The target was a bacterial HIT domain-containing protein.

Target sequence: MDCIFCKIASKLIKAELVDETGDLVVIKDASPQAPVHLLVIPKKHYTSILDCATDTRLMGEMAAAAVRAATRAGIDASGFRIAVNTNDEGGQTVFHLHMHVLGGRQLTGRLG

Starting minibinder sequence: GRAEIERILAPVRAYLRRRLPPSEESAYRQIVDTLRIFAVYSGAELTAADYIASIRESLDARPPDMSPGDLANYVRARVEARA

Co-folded model of the target and the binder:
């Protein structure tokens, strides 16, 4: 799949990486919705969470990467939100699995 | 910076709204976000006219039955070739 996040994860587009593991990259969101807005992106192309529902190790690694990135950004104690948007009504607009990390301000309690 | 990219993309979004009917809202959102990500991370210095030309060429040559995501990648590839 030749998608923008595949190109970033494979370094064909040289985005500044906040973090990288063997299976994941972490970058800043291109249009941040909070003072800290990061994306945890698997290097392997999964269109959405539906394609990796049984890969619990990957999901655990993504959550762990989100926690590390939030801690490095200084928003662990104050609080942050993680979100995975799925398909059109879930607000997904790039169809390569990614997890949002949002913080650095008071977030609303509303979802949706 | 980010402010300049949003200024460049404003007319691009307006053009897309003219070319894509409301039934293709998914394609609109995917193209816009894909192009924003490209603009932010690639370092390409393209004008709004460059983006619009690439979109026009892509939509005019659009293969049938292309999913919204494939269309977004198709548009992005043409933009990248222009950069």
């Amino acid at each position: 799949m030749d998608c923008i996040f595949c190109k970033i994860a494979s370094k064909l587009i040289k985005a500044e990486l906040v973090d990288e593991t063997g299976d994941l990259v972490v970058i800043k969101d291109a249009s941040p919705q909070a003072p800290v807005h990061l994306l945890v992106i698997p290097k392997k192309h999964y269109t959405s969470i539906l394609d990796c529902a049984t890969d619990t190790r990957l999901m655990g690694e993504m959550a762990a990467a989100a926690v590390r990135a939030a801690t490095r950004a200084g928003i662990d104690a104050s609080g942050f939100r993680i979100a995975v948007n799925t398909n059109d009504e879930g607000g997904q607009t790039v169809f390569h699995l990614h997890m949002h990390v949002l913080g650095g301000r008071q977030l609303t309690g509303r979802l949706g | 910076g980010r402010a300049e990219i949003e200024r460049i993309l404003a007319p691009v979004r307006a053009y897309l709204r003219r070319r894509l009917p409301p039934s293709e809202e998914s394609a609109y959102r995917q193209i816009v976000d894909t192009l924003r990500i490209f603009a932010v991370y690639s370092g390409a210095e393209l004008t709004a006219a460059d983006y619009i030309a690439s979109i026009r060429e892509s939509l005019d040559a659009r293969p049938p039955d292309m999913s919204p995501g494939d269309l977004a990648n198709y548009v992005r590839a043409r933009v990248e070739a222009r950069a």

Every structure and outcome described here was a computational prediction, not a laboratory measurement.

The first mutant combined R2F in the binder's helix 1 with R76L in helix 4, and was predicted to bind far more tightly than the starting design. Arg2 had hydrogen-bonded to the backbone of target Ala30, whereas Phe2 rested against target Pro32. Arg76 had formed a salt bridge and a backbone hydrogen bond with target Asp2, but had also held its positive charge near target Lys7. Leu76 instead lay against target Ile4 and Lys7, plausibly replacing repulsion with nonpolar contact. This comparison alone could not divide the credit, and both edits entered the baseline, the running best on which each new mutant was built.

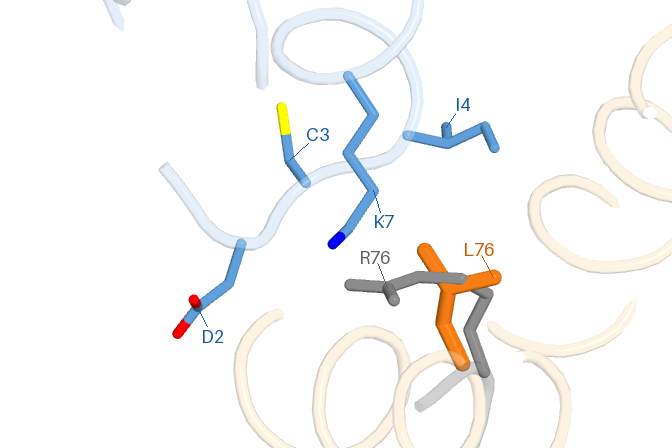
R76L is shown with the old side chain in gray, the new one in orange, and target Asp2, Cys3, Ile4 and Lys7 in blue. Only one of the repeated predictions is pictured each time, with dashes for its possible hydrogen bonds; only those that persist from model to model count as bonds in the text.

With N73Y, in helix 4, predicted binding was weaker. Tyrosine touched the same target residues as asparagine, Asp2 and Cys3, so the larger ring found no new partner. The contacts did not explain the loss, and Asn73 stayed.

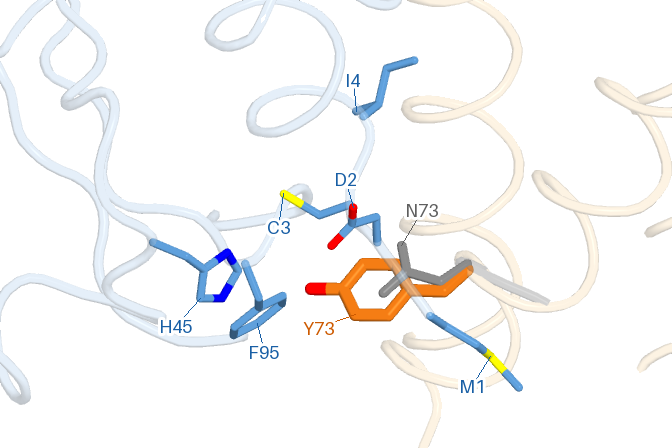
N73Y is shown with nearby target residues, including Asp2, Cys3, His45 and Phe95.

Pairing S42A in helix 2 with N73D gave a predicted loss. Binder position 42 only grazed target Ile13 either way. Asp73 exchanged the contacts with target Asp2 and Cys3 for a backbone-to-backbone hydrogen bond with target Met1. Binder Leu76 also met Met1 and left target Ile4 and Lys7, while binder Phe38 lost target Ile13. That rearranged packing may have been the cost, and neither edit was kept.

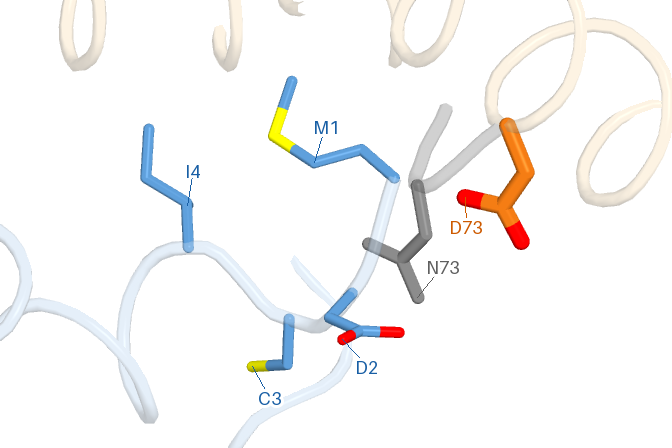
N73D appears beside target Met1, Asp2, Cys3 and Ile4.

D33N, in helix 2, was predicted to destabilize the complex. Asparagine preserved aspartate's hydrogen bond and packing with target Thr93 and added contact with target Val94. Nothing in these contacts accounted for the setback, and the baseline was unchanged.

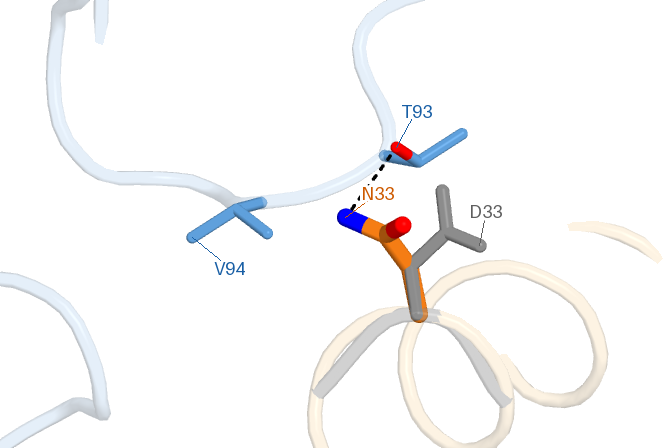
D33N is drawn with target Thr93 and Val94.

The helix 2 edit Y41V was predicted to be tolerated, leaving binding about the same. Tyr41 had lain against target Ala15 and Ile27 and hydrogen-bonded to the backbone of target Lys28. Valine kept Ala15 and picked up target Ile8, so new hydrophobic contact may have offset what was lost. With no advantage to the edit, the baseline retained tyrosine.

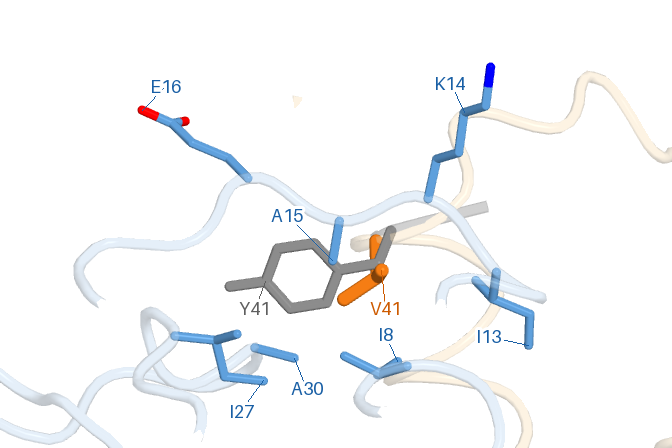
Y41V is shown among target residues including Ile8, Ala15 and Ile27.

A mutant carrying R36L and I37L, both in helix 2, was predicted to bind far more weakly. Arg36 had stretched along target Ala30 and Ser31, but Leu36 only brushed Ser31, and binder Phe2 lost target Pro32. Leu37 still met target Ile4 and Phe5, as isoleucine had. Shorter reach at 36 or altered branching at 37 could have been responsible, and both edits were dropped.

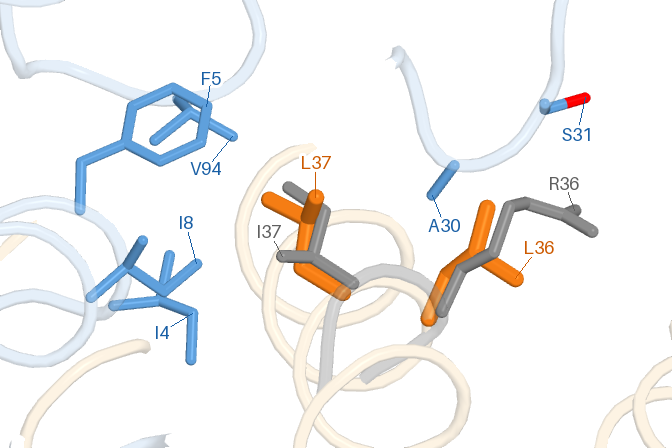
R36L and I37L appear with target residues including Ile4, Phe5, Ala30 and Ser31.

R36V together with E80P, in helix 4, brought a large predicted loss. The binder could not be placed reliably on the target, so there were no new contacts to read. In the baseline, Arg36 had touched target Ala30 and Ser31, and Glu80 had formed a salt bridge with target Lys7. Valine is much shorter than arginine, while proline lacks glutamate's charge and tends to disrupt helices. Either edit could have done harm, and neither was retained.

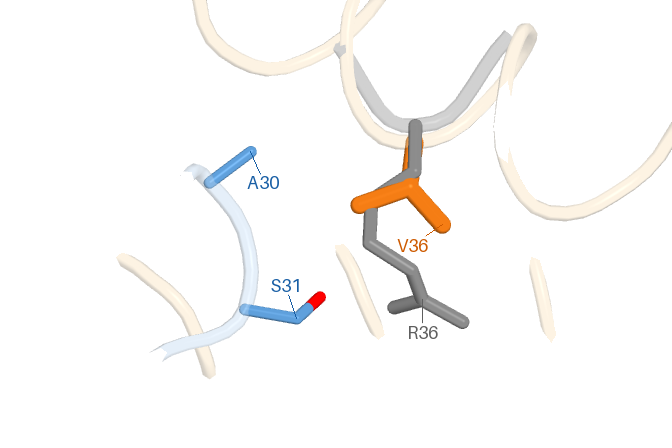
R36V is drawn beside target Ala30 and Ser31.

Predicted binding was also far weaker for Q30R with Y41L, both in helix 2. The modelled arrangement was too uncertain to interpret. Gln30 had sat against target Thr93 and Phe95, where a longer, charged side chain might fit poorly, and leucine could not supply Tyr41's hydrogen bond to target Lys28. Since valine had been tolerated without that bond, its absence alone was an unlikely explanation. The baseline stood.

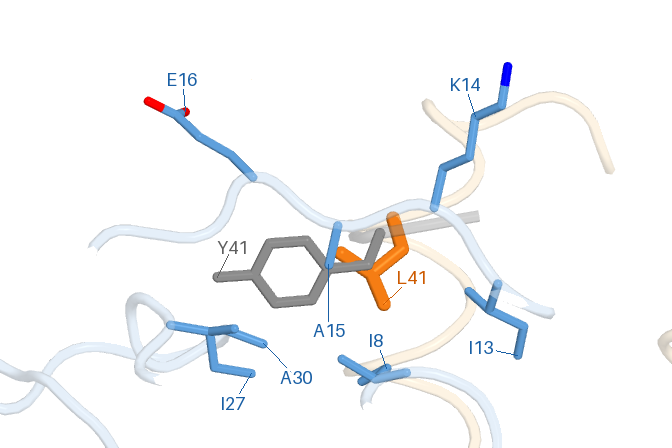
Y41L is shown with target residues including Ile8, Ile13, Ala15 and Ile27.

On its own, I37T was predicted to be damaging. Ile37 had contacted both Ile4 and Phe5 of the target, whereas threonine reached only Ile4. A smaller side chain bearing a hydroxyl probably covered this hydrophobic patch less well, and isoleucine remained.

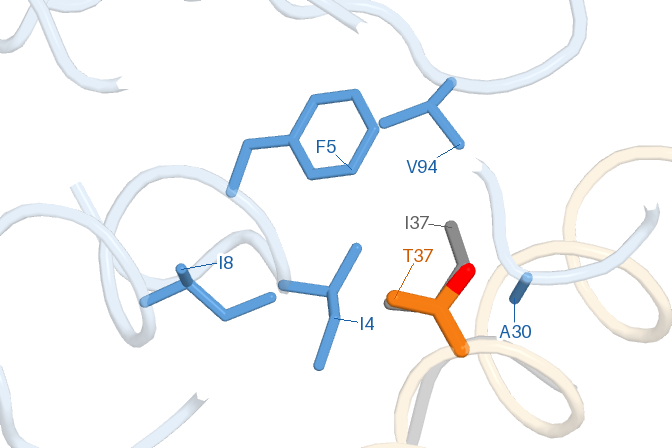
I37T appears with target Ile4, Phe5, Ile8, Ala30 and Val94.

G69T, in helix 4, produced a predicted gain. Gly69 had made no consistent contact with the target, and Thr69 only skimmed target Phe95. So light a touch offered little explanation, although replacing a flexible glycine may also have steadied the helix. Thr69 joined the baseline.

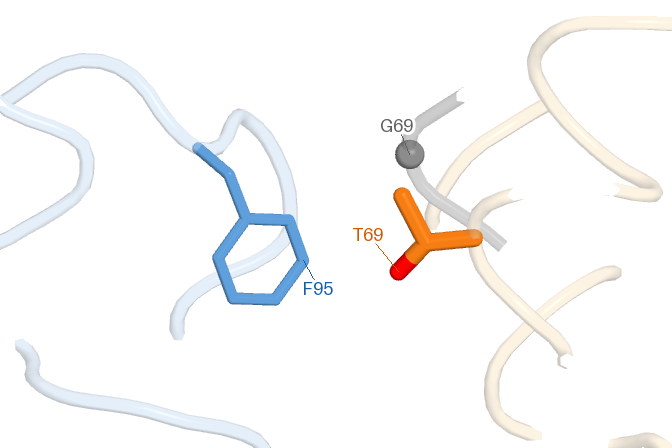
G69T is shown next to target Phe95.

The combination of I37V and Y41L was predicted to destabilize the complex greatly. Val37 held target Ile4 but lost Phe5, just as threonine had. Leu41 touched target Ile8, Ile13 and Ala15, giving up Ile27 and the hydrogen bond to Lys28. Binder Arg36 also came away from target Ala30 and Ser31, suggesting that the pair disturbed how helix 2 was seated. Both edits were discarded.

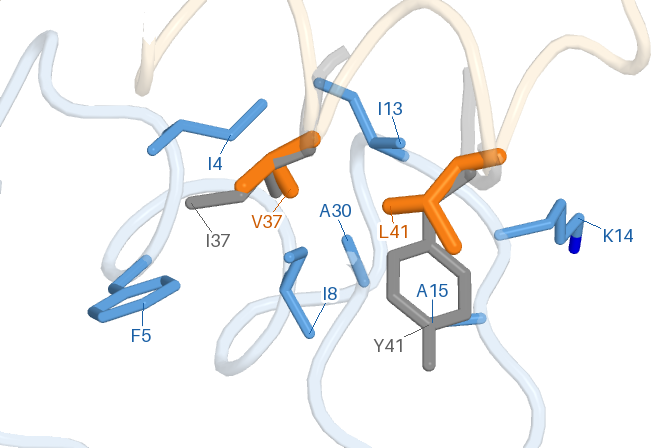
I37V and Y41L are drawn with target residues including Ile4, Phe5, Ile8, Ile13 and Ala15.

The mutant with F2I and the helix 2 edit S26F was predicted to bind more weakly. In this baseline Phe2 touched target Ala30 and Pro32, and isoleucine kept only Pro32. Phe26 lay against target Asp88 and Phe95 but lacked serine's hydrogen bond to Asp88. Putting a nonpolar ring in place of a carboxylate's polar partner was a plausible cost, though it was not tested alone. Neither edit went forward.

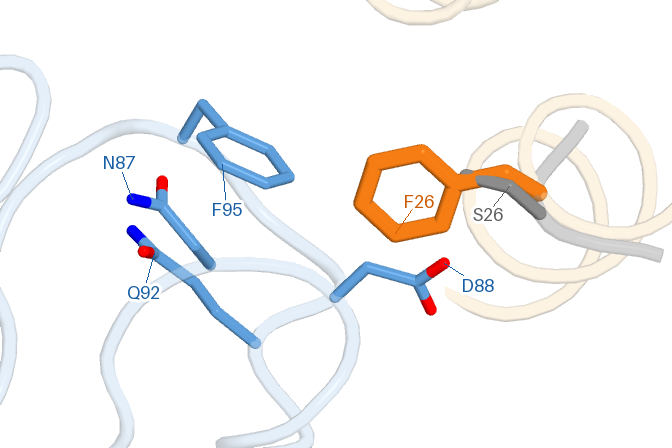
S26F appears beside target Asn87, Asp88, Gln92 and Phe95.

A predicted loss followed from Q30Y with N73L. Tyr30 kept glutamine's contacts with target Thr93 and Phe95 and added Val94. Leu73 pressed against target Met1 and Cys3, where Asn73 in this baseline had only grazed Met1. Binder Tyr41, however, lost target Ile27, so the added bulk may have compromised the fit elsewhere. The baseline did not change.

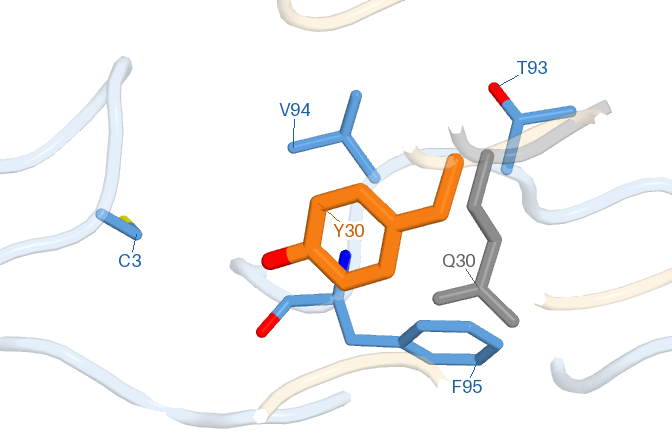
Q30Y is shown with target Cys3, Thr93, Val94 and Phe95.

F2R restored the starting residue in helix 1 and left predicted binding about the same. Arginine kept phenylalanine's contact with target Pro32, though not with Ala30. This indifference suggested that R76L had supplied most of the first mutant's gain. Phe2 stayed in the baseline.

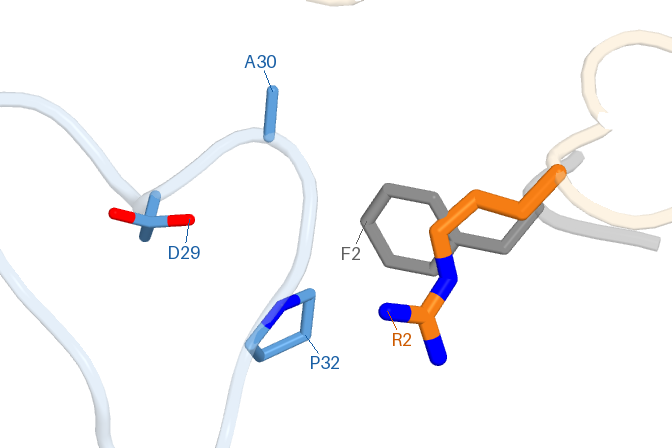
F2R is drawn with target Asp29, Ala30 and Pro32.

Together, R36V and Y41L were predicted to be severely damaging. No dependable arrangement of the complex emerged, leaving it unclear what replaced Arg36's contacts with target Ala30 and Ser31, or Tyr41's with target Ala15, Ile27 and Lys28. Every mutant that replaced Arg36 or introduced Leu41 had fared much worse, but each carried a second edit, so neither change could be blamed alone. The pair was set aside.

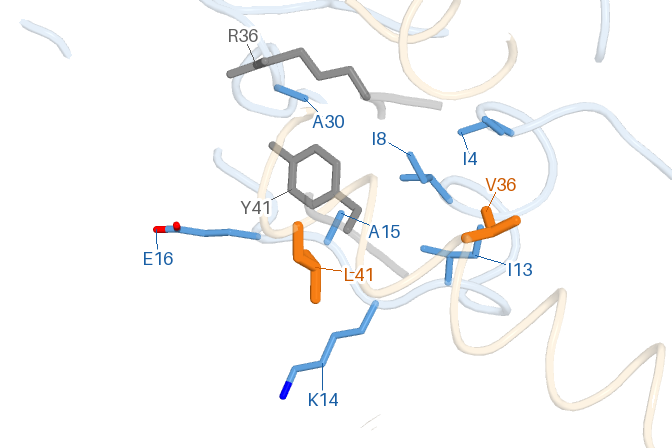
R36V and Y41L appear with target residues including Ile8, Ile13, Ala15 and Ala30.

E80M weakened predicted binding. Glu80 had rested against target Lys7 and formed a salt bridge with it, while neutral methionine made only glancing contact with target Asp2 and Ile4. A new salt bridge between binder Arg29 and target Asp88 apparently did not make up for the lost charge pair, and Glu80 was kept.

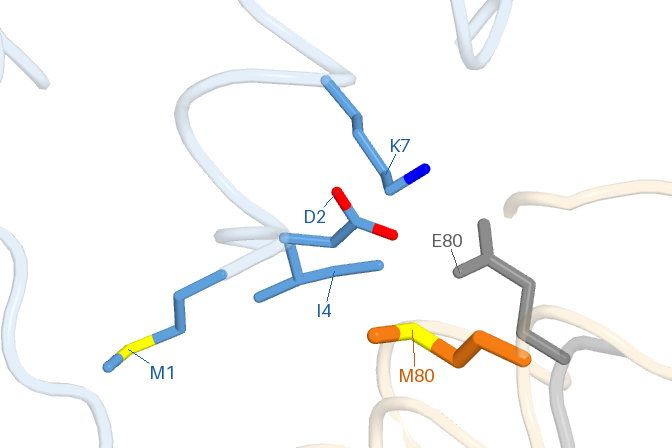
E80M is shown beside target Met1, Asp2, Ile4 and Lys7.

D33A in helix 2, combined with Y74D in helix 4, was predicted to stabilize the complex. Ala33 stayed against target Thr93 without aspartate's hydrogen bond, and binder position 74 had no lasting target contact before or after. Alanine's strong helix preference may have helped, whereas charge removal alone seemed insufficient, given the loss with D33N. The contacts did not explain the gain or show which edit caused it, and both were carried forward.

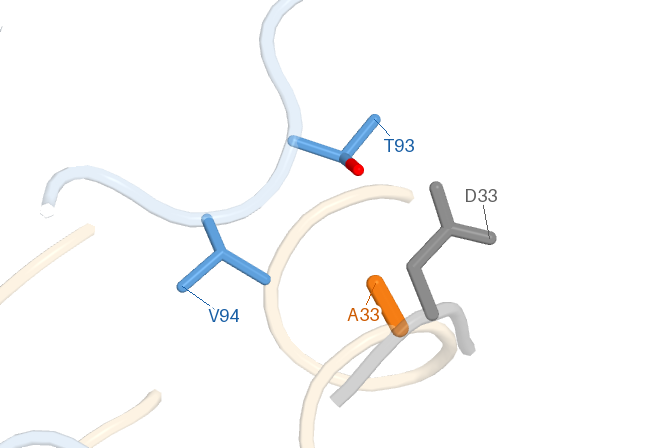
D33A is drawn next to target Thr93 and Val94.

The best design overall carried R2F, D33A, G69T, Y74D and R76L. It was predicted to bind far more tightly than the start, with a confidently modelled interface.

Final sequence: GFAEIERILAPVRAYLRRRLPPSEESAYRQIVATLRIFAVYSGAELTAADYIASIRESLDARPPDMSPTDLANDVLARVEARA

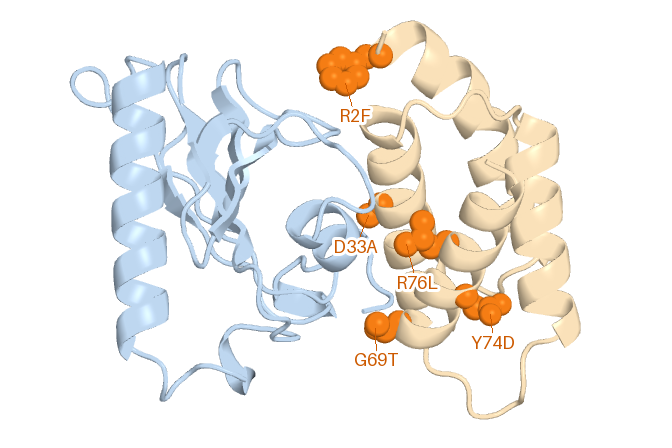
The whole final complex is shown with the target in pale blue, the binder in pale orange, and side chains that differ from the start as orange spheres.

The predictions favored a binder that covered the target's hydrophobic Ile4 and Phe5 with helix 2, using Ile37 flanked by Thr34 and Phe38. Near target Lys7, they preferred nonpolar leucine to arginine at binder position 76, and a salt-bridging glutamate at 80. Around this core, the favored binder kept Ser26 hydrogen-bonded to target Asp88, Gln30 against target Thr93 and Phe95, and the long Arg36 along target Ala30 and Ser31. Binder position 41 accepted tyrosine or valine, and position 2 phenylalanine or arginine. Threonine was preferred to glycine at 69, and Ala33 and Asp74 were favored as a pair.

The predictions argued against a smaller, polar residue at 37, asparagine at 33, tyrosine at 73 and loss of the acid at 80. On the less direct evidence of paired edits, they also discouraged replacing Arg36, placing leucine at 41, or adding bulk at 26 and 30.